# Designing a minibinder against a rhodanese domain-containing protein

The target is a rhodanese domain-containing protein from unclassified Porticoccaceae.

Target sequence: MSGLEFTLKNHMTLDKDLTPKKDIMHITSPRRGDVIIDVRHPSEIEDMPLDCYPDNKVICIPFFNLPEKARNLDRETSYLVFCGKGIMSRLHANLLRDRGFLHIGILKYTENKKAL

Starting binder sequence: QEERRFSEEERRRIRREILEENEYFLRQSPENRKEYEELIDRLERIARSRESKELVEIMREAYEEWEERERQ

Predicted structure:
Amino acid sequence: MSGLEFTLKNHMTLDKDLTPKKDIMHITSPRRGDVIIDVRHPSEIEDMPLDCYPDNKVICIPFFNLPEKARNLDRETSYLVFCGKGIMSRLHANLLRDRGFLHIGILKYTENKKAL
Amino acid sequence: QEERRFSEEERRRIRREILEENEYFLRQSPENRKEYEELIDRLERIARSRESKELVEIMREAYEEWEERERQ
Repeated sequence: MSGLEFTLKNHMTLDKDLTPKKDIMHITSPRRGDVIIDVRHPSEIEDMPLDCYPDNKVICIPFFNLPEKARNLDRETSYLVFCGKGIMSRLHANLLRDRGFLHIGILKYTENKKAL
Repeated sequence: QEERRFSEEERRRIRREILEENEYFLRQSPENRKEYEELIDRLERIARSRESKELVEIMREAYEEWEERERQ
């Protein structure tokens, strides 16, 4: 994966408020230290728990609560936002980045993430 | 002047997807509808990037169209 290295090379090193924002990365393989925010409705979480990432902390904050609850999240922690269809996670990932979160991505679930 | 992030086809798809994901919540009660409206109001205030603003715009459009159809 080289997208992050490419992105870092293309940005000016300036204060946060001066650079144009780049597209948020879609991630299929979380790294150690990434915290997953599951923003799905509680009924979706009950139907399909996100339990296939044993090495990553998963916190469940439904999308309608996230704007308020984000006040208590650490802005330097790496977060991956997840939802079922990808549109609410895209929206909320962009909003978190707008609020100064330094390391935001969108988690894409795929059946292929498991080894054969 | 203003530069749209999404084509009209993309906006229609996003609108549909937002409603499909949120309709269960909206249908449960008038109180949920009010909370959803307040959420949109809050998101409009905090969105700063072009993409964030446009996504929230689509979210409001979707809700207003859904609400109008429910009245008819």

All structures here are computed, and each effect on binding comes from a calculated interface score, not an experiment.

## Trial 1: A47E/S52G

Q: In the starting design, our baseline, binder loop residue A47 grazes target L95 and D98, while S52 in helix 3 hydrogen-bonds to target D98 and the N94 backbone. What does A47E/S52G do?

A: It is predicted to weaken binding greatly, and no reliable pose emerges. Glycine lacks serine's hydroxyl, and glutamate may repel target D98; either could be responsible.

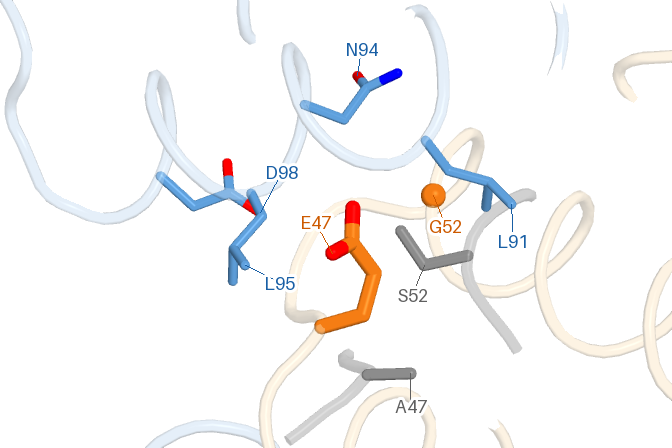
A47E/S52G near target L91, N94, L95 and D98, with old side chains gray, new ones orange and target residues blue. Throughout, dashed lines are the polar contacts of just the one model drawn; only those that persist from model to model count as bonds in the text.

## Trial 2: I14A/L43R/I46T

Q: Binder I14 in helix 1 rests on target I87, and L43 and I46 in helix 2 lie against target L95. How does I14A/L43R/I46T fare?

A: It is far inferior by the score and cannot be placed with confidence. Shrinking or adding polarity to these hydrophobic side chains plausibly spoils the packing, though their effects cannot be separated.

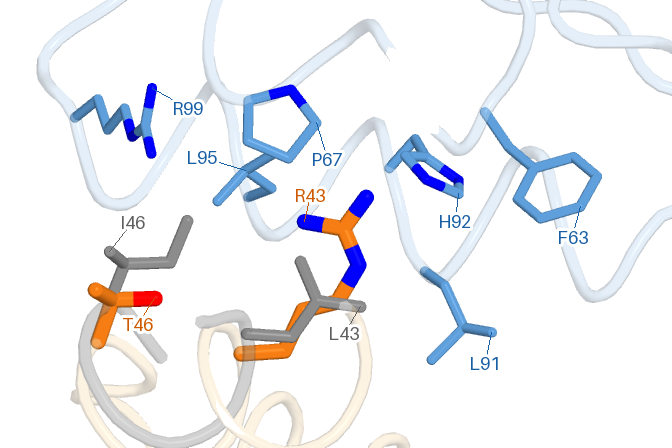
L43R/I46T with target F63, P67, L91, H92, L95 and R99.

## Trial 3: L39I/A47Y

Q: Binder L39 in helix 2 meets target F63, F64 and P67, and A47 skims target L95 and D98. What follows from L39I/A47Y?

A: A large predicted loss, with no dependable pose. Isoleucine branches closer to the backbone than leucine, and tyrosine needs much more room than alanine, so either might fit poorly.

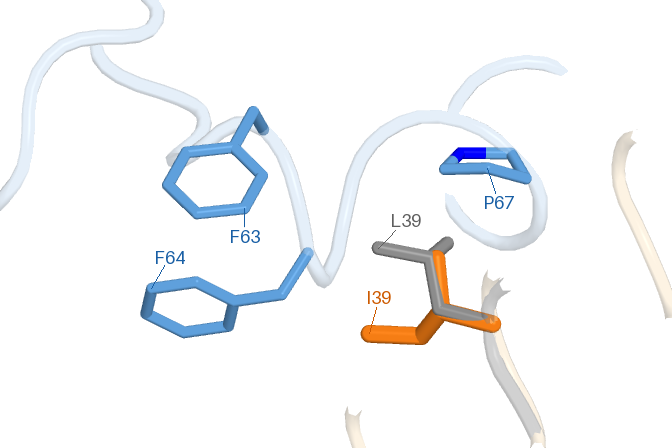
L39I overlaid on the baseline pose, beside target F63, F64 and P67.

## Trial 4: L39I/I46T/S49N

Q: Binder L39 contacts target F63, F64 and P67, I46 contacts target L95, and loop residue S49 hydrogen-bonds to target D98 through backbone and side chain. What about L39I/I46T/S49N?

A: The variant is predicted to bind more weakly. I39 loses target P67, although binder R42 now reaches it. T46 only brushes target L95 and D98, and N49 gives up the D98 bonds, barely reaching N94. Any of these losses could matter. Since L39I retains a pose here, A47Y may have contributed to trial 3's larger drop.

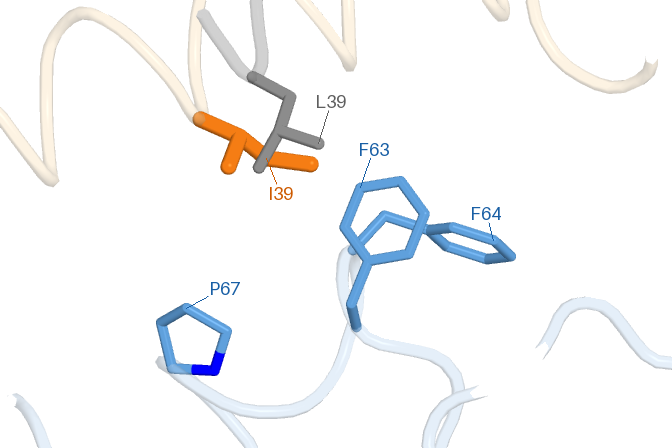
L39I against target F63, F64 and P67.

## Trial 5: E35Q/E51R

Q: Binder E35 in helix 2 has no stable target contact. E51 in helix 3 forms a salt bridge with target R90 and touches N94, but sits near the acidic D23. How does E35Q/E51R compare?

A: It is superior by the score and becomes the baseline. Q35 settles on target F64, and binder R42 gains target P67. R51 reverses the charge arrangement, bridging to target D23 while lying near the like-charged R90. The gain could come from that exchange, from a neutral amide suiting the F64 ring, or both.

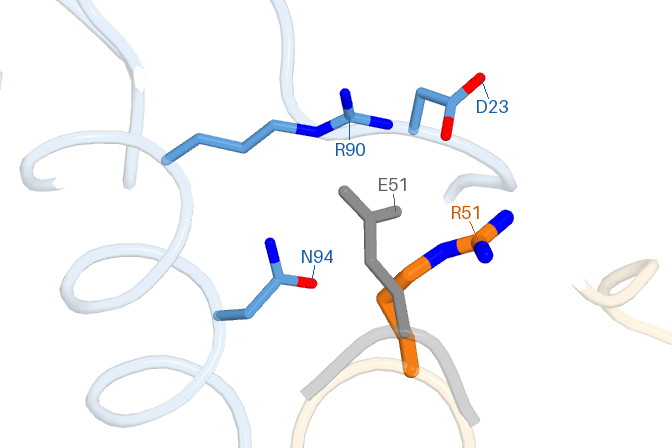
E51R among target D23, R90 and N94.

## Trial 6: E21V/I46M/S52Q

Q: Binder E21 in helix 1 lies against target C83, K85 and M88 and hydrogen-bonds to the G84 backbone. I46 grazes target P67 and L95, and S52 bonds to target N94 and D98. What does E21V/I46M/S52Q bring?

A: Binding is predicted to weaken sharply, and the pose is unresolved. Valine cannot make glutamate's side-chain hydrogen bond, and glutamine may be too long to replace serine, but no substitution is isolated.

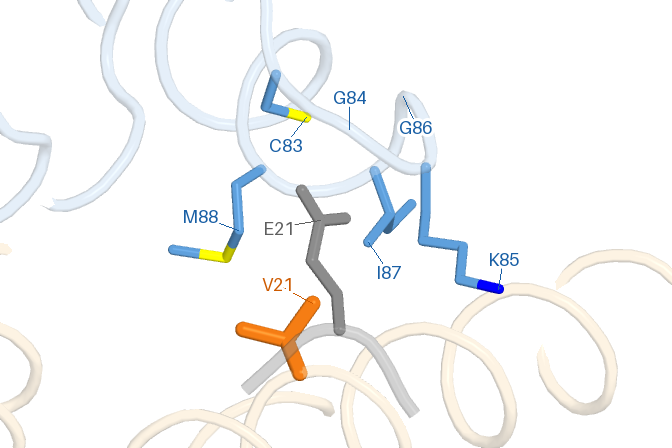
E21V superimposed on the baseline pose, with target C83 through M88.

## Trial 7: Q35K/R42L/S52K

Q: In helix 2, binder Q35 touches target F64 and R42 touches target P67, while S52 bonds to target N94 and D98. What happens with Q35K/R42L/S52K?

A: The predicted loss is large, and the pose shifts. L42 keeps target P67, but K35 hardly reaches F64. K52 rests on target N94 without serine's hydrogen bonds and approaches the positive R97. Lost bonds and repulsion are plausible causes, though contacts also change elsewhere, with binder L39 leaving target F64.

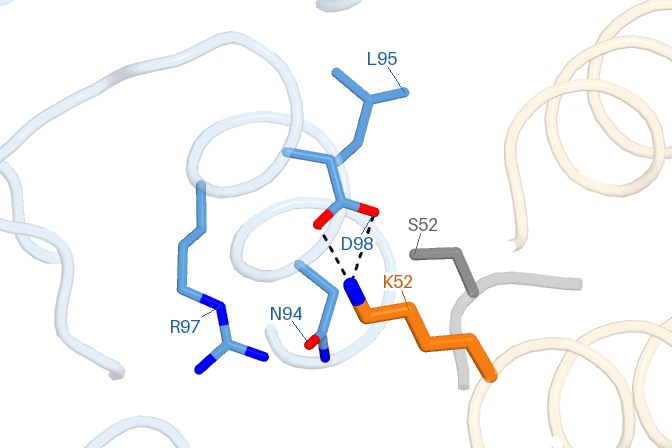
S52K beside target N94, L95, R97 and D98.

## Trial 8: E3R/N22Y/A47G

Q: Binder E3 in the N-terminal loop brushes target K21, N22 in helix 1 brushes target F63 and M88, and A47 brushes target L95 and D98. How does E3R/N22Y/A47G do?

A: By the score it is far inferior, with no trustworthy pose. Such light contacts do not explain the drop. Crowding by tyrosine, repulsion from target K21 and a looser loop are all possibilities.

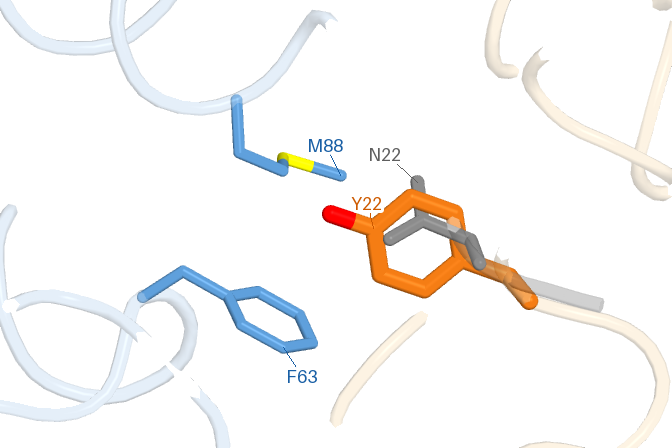
N22Y next to target F63 and M88.

## Trial 9: E21M

Q: Binder E21 nestles against target C83, K85 and M88, hydrogen-bonding to the G84 backbone. What is the effect of E21M?

A: This variant is predicted to bind much more weakly, and no convincing pose is found. Methionine has similar length but no carboxylate. Together with trial 6, this suggests that the target loop favors an acidic group able to accept backbone hydrogen bonds.

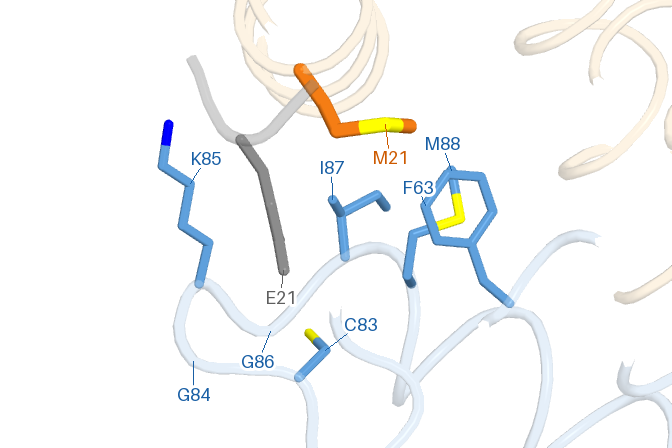
E21M with target F63 and C83 through M88.

## Trial 10: Y36F

Q: Binder Y36 in helix 2 leans on target F63. What does Y36F do?

A: The score is essentially unchanged, and the baseline stays. F36 touches target F63 only lightly, while binder N22 gains a hydrogen bond to target H41. The tyrosine hydroxyl appears dispensable.

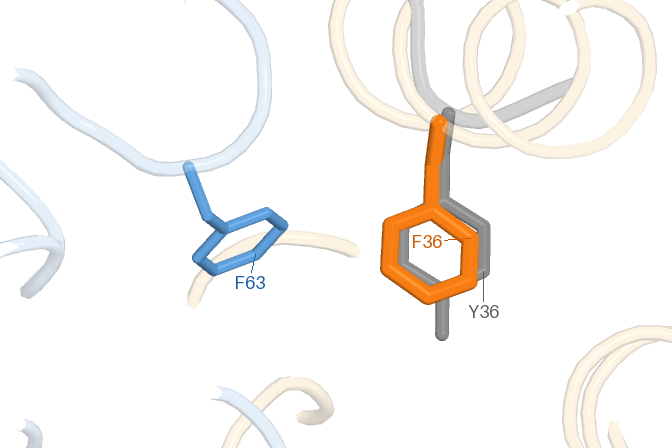
Y36F near target F63, with the old binder overlaid on the new pose.

## Trial 11: R48E

Q: Binder loop residue R48 rests against target D98 and hydrogen-bonds to it through the backbone. How does R48E compare?

A: It is predicted to weaken binding. E48 keeps both interactions, so the contacts alone do not account for this. The likely cost is replacing a positive charge with a negative one beside target D98.

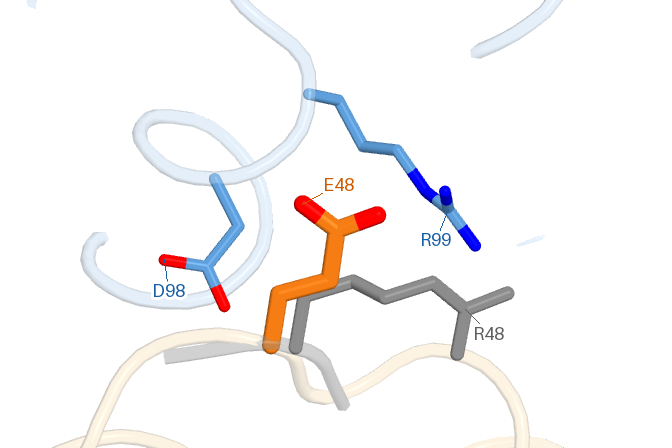
R48E beside target D98 and R99.

## Trial 12: I18F

Q: Binder I18 in helix 1 sits against target I87. What comes of I18F?

A: A predicted gain, and F18 joins the baseline. The ring keeps target I87 and extends to M88 and L91. It probably covers hydrophobic surface that the smaller isoleucine could not reach.

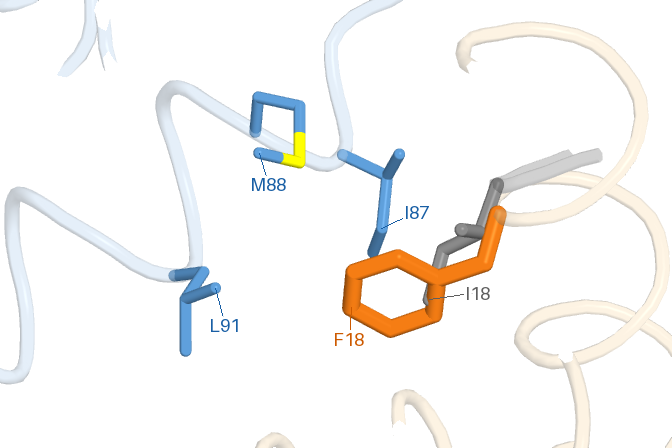
I18F against target I87, M88 and L91.

## Trial 13: E2N/F25Y

Q: Binder E2 in the N-terminal loop grazes target K21 and D23, and F25 in helix 1 packs against target H41, F63 and F64. What does E2N/F25Y change?

A: The score hardly moves, so neither substitution is kept. N2 only skims target K21, and Y25 preserves phenylalanine's contacts. The aromatic site seems to tolerate an added hydroxyl.

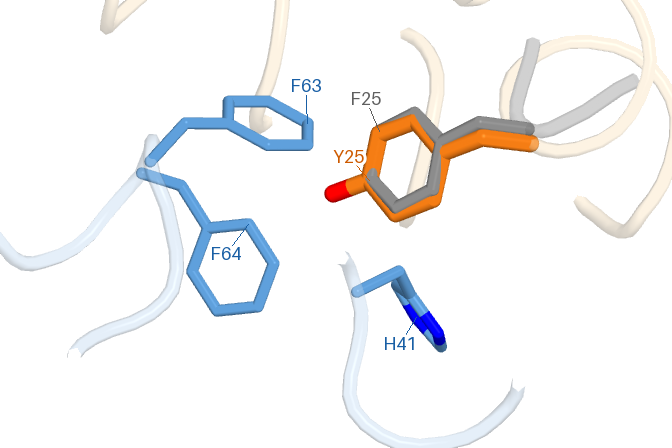
F25Y among target H41, F63 and F64.

## Trial 14: Q35A/L39D/S52A

Q: Binder Q35 touches target F64, L39 lies on target F63, F64 and P67, and S52 bonds to target N94 and D98. How does Q35A/L39D/S52A fare?

A: It is far inferior by the score and lacks a credible pose. Aspartate puts a charge against a hydrophobic patch, and the alanines remove side-chain reach and a hydroxyl. Each could contribute.

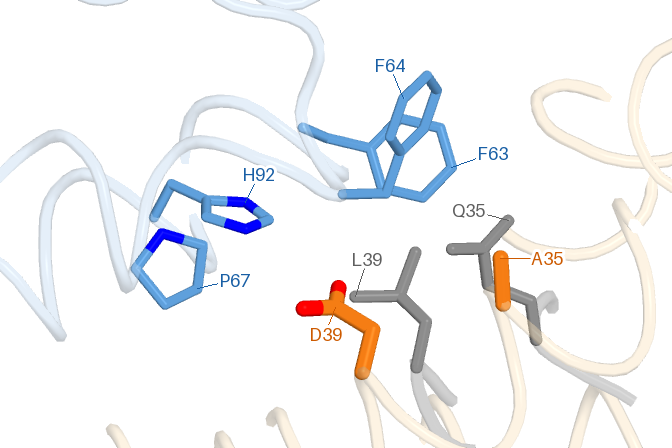
Q35A/L39D with target F63, F64, P67 and H92.

## Trial 15: E17Y

Q: Binder E17 in helix 1 contacts target I87. What is the result of E17Y?

A: Binding is predicted to weaken. Y17 still meets target I87, and binder Q1 gains a backbone hydrogen bond to target D23, so the contacts offer no explanation. The bulky ring may fit this spot poorly.

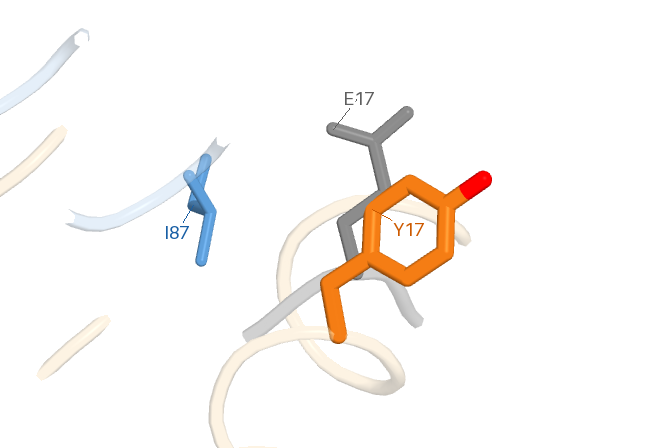
E17Y next to target I87.

## Trial 16: F18L/E21P/S49R

Q: Binder F18 covers target I87, M88 and L91. E21 contacts target K85, I87 and M88 and bonds to the K85 backbone, while S49 bonds to target D98. What does F18L/E21P/S49R do?

A: The predicted loss is large, with no reliable placement. Proline removes the carboxylate and may distort helix 1, consistent with earlier losses at position 21. Losing the F18 ring or S49 hydroxyl could add to this.

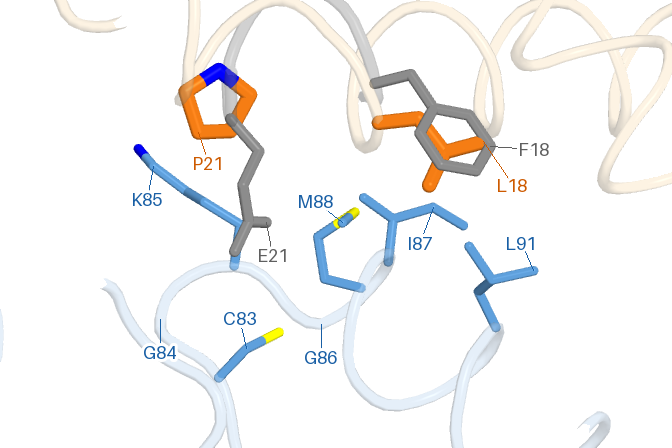
F18L/E21P laid over the baseline pose, with target C83 through M88 and L91.

## Trial 17: Q35T/R42K/L55F

Q: Binder Q35 touches target F64, and R42 touches target P67 and forms a salt bridge with E68. L55 in helix 3 meets target R90, L91 and N94. How does Q35T/R42K/L55F compare?

A: It is about level by the score, and the baseline stands. T35 keeps target F64, K42 keeps P67 but loses the salt bridge, and F55 adds I87. Binder F6 and M59 lose target R90 and L91, respectively. Gains and losses may cancel.

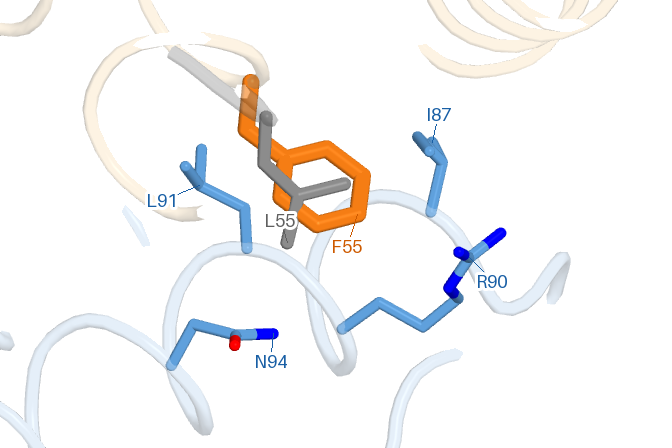
L55F among target I87, R90, L91 and N94.

## Trial 18: F25G

Q: The ring of binder F25 lies against target H41, F63 and F64. What follows from F25G?

A: The design is predicted to bind far more weakly. G25 barely reaches target H41, and binder F18, E21 and R48 also lose some packing. Since tyrosine is tolerated here, the aromatic ring probably anchors this region; glycine may also destabilize the helix.

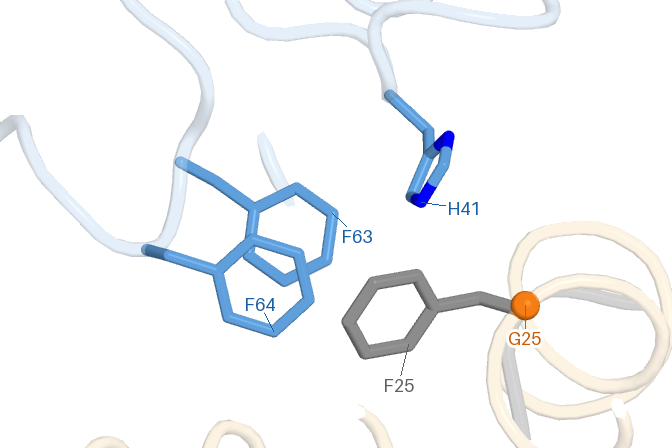
F25G with target H41, F63 and F64.

## Trial 19: E3L/E17L/I46E

Q: In the baseline, binder E3 has no lasting target contact, E17 touches target I87, and I46 grazes target P67 and L95. What does E3L/E17L/I46E do?

A: It is predicted to strengthen binding and becomes the baseline. L3 lies along target P20, K21, K22 and D23, L17 keeps I87, and E46 skims P67, D98 and R99. Binder E21 also gains contact with target C83 and hydrogen bonds to the G84 and M88 backbones. The new loop packing and a better-seated E21 may explain the gain, but no single substitution can be credited.

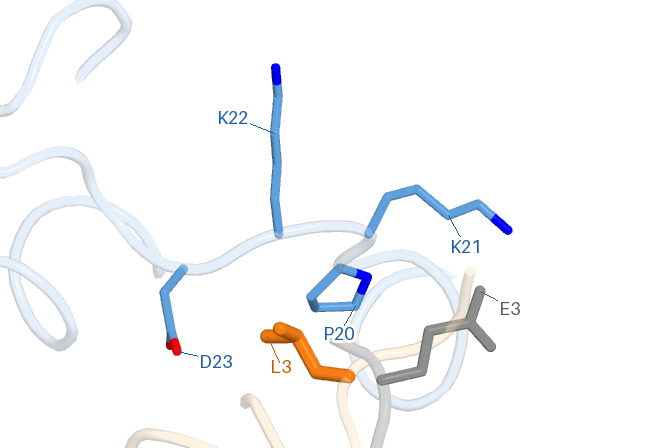
E3L along target P20, K21, K22 and D23.

## The final design

The best design carries E3L/E17L/I18F/E35Q/I46E/E51R. It is far superior to the start by the score, and its interface is predicted with confidence.

Final binder sequence: QELRRFSEEERRRIRRLFLEENEYFLRQSPENRKQYEELIDRLEREARSRRSKELVEIMREAYEEWEERERQ

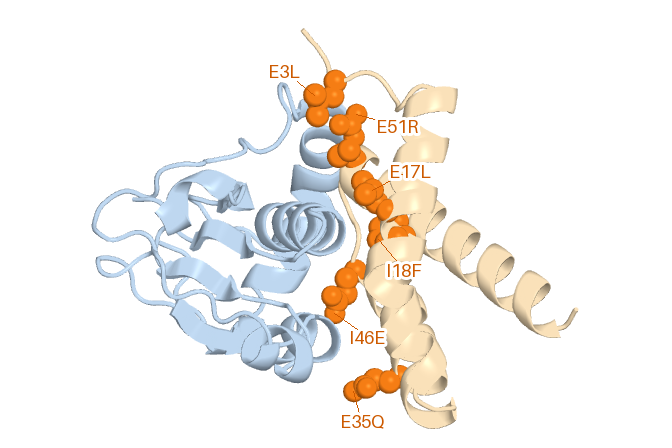
The final complex, with the target pale blue, the binder pale orange and side chains that differ from the start as orange spheres.

## What this target wants from a binder

The predictions favor glutamate at binder position 21, hydrogen-bonding to the target backbone between G84 and M88, with aromatic rings nearby. Phenylalanine at 18 spans target I87, M88 and L91, and phenylalanine or tyrosine at 25 meets target H41, F63 and F64. Single substitutions support all three positions.

They also favor arginine over glutamate at binder 48, beside target D98. Serines at 49 and 52 bond to that same aspartate, and leucines at 39 and 43 cover target hydrophobic patches. These and A47 seem worth keeping, although they are only changed in combinations. Binder L3, L17, Q35, E46 and R51 are favored as groups, without individual proof, while positions 2, 36, 42 and 55 appear to allow conservative changes.

The predictions argue against removing the carboxylate at binder 21 or the ring at 25, and against tyrosine at 17 or an acid at 48. More tentatively, they disfavor replacing the short hydroxyl side chains near target D98 or putting charges at binder 39 and 43.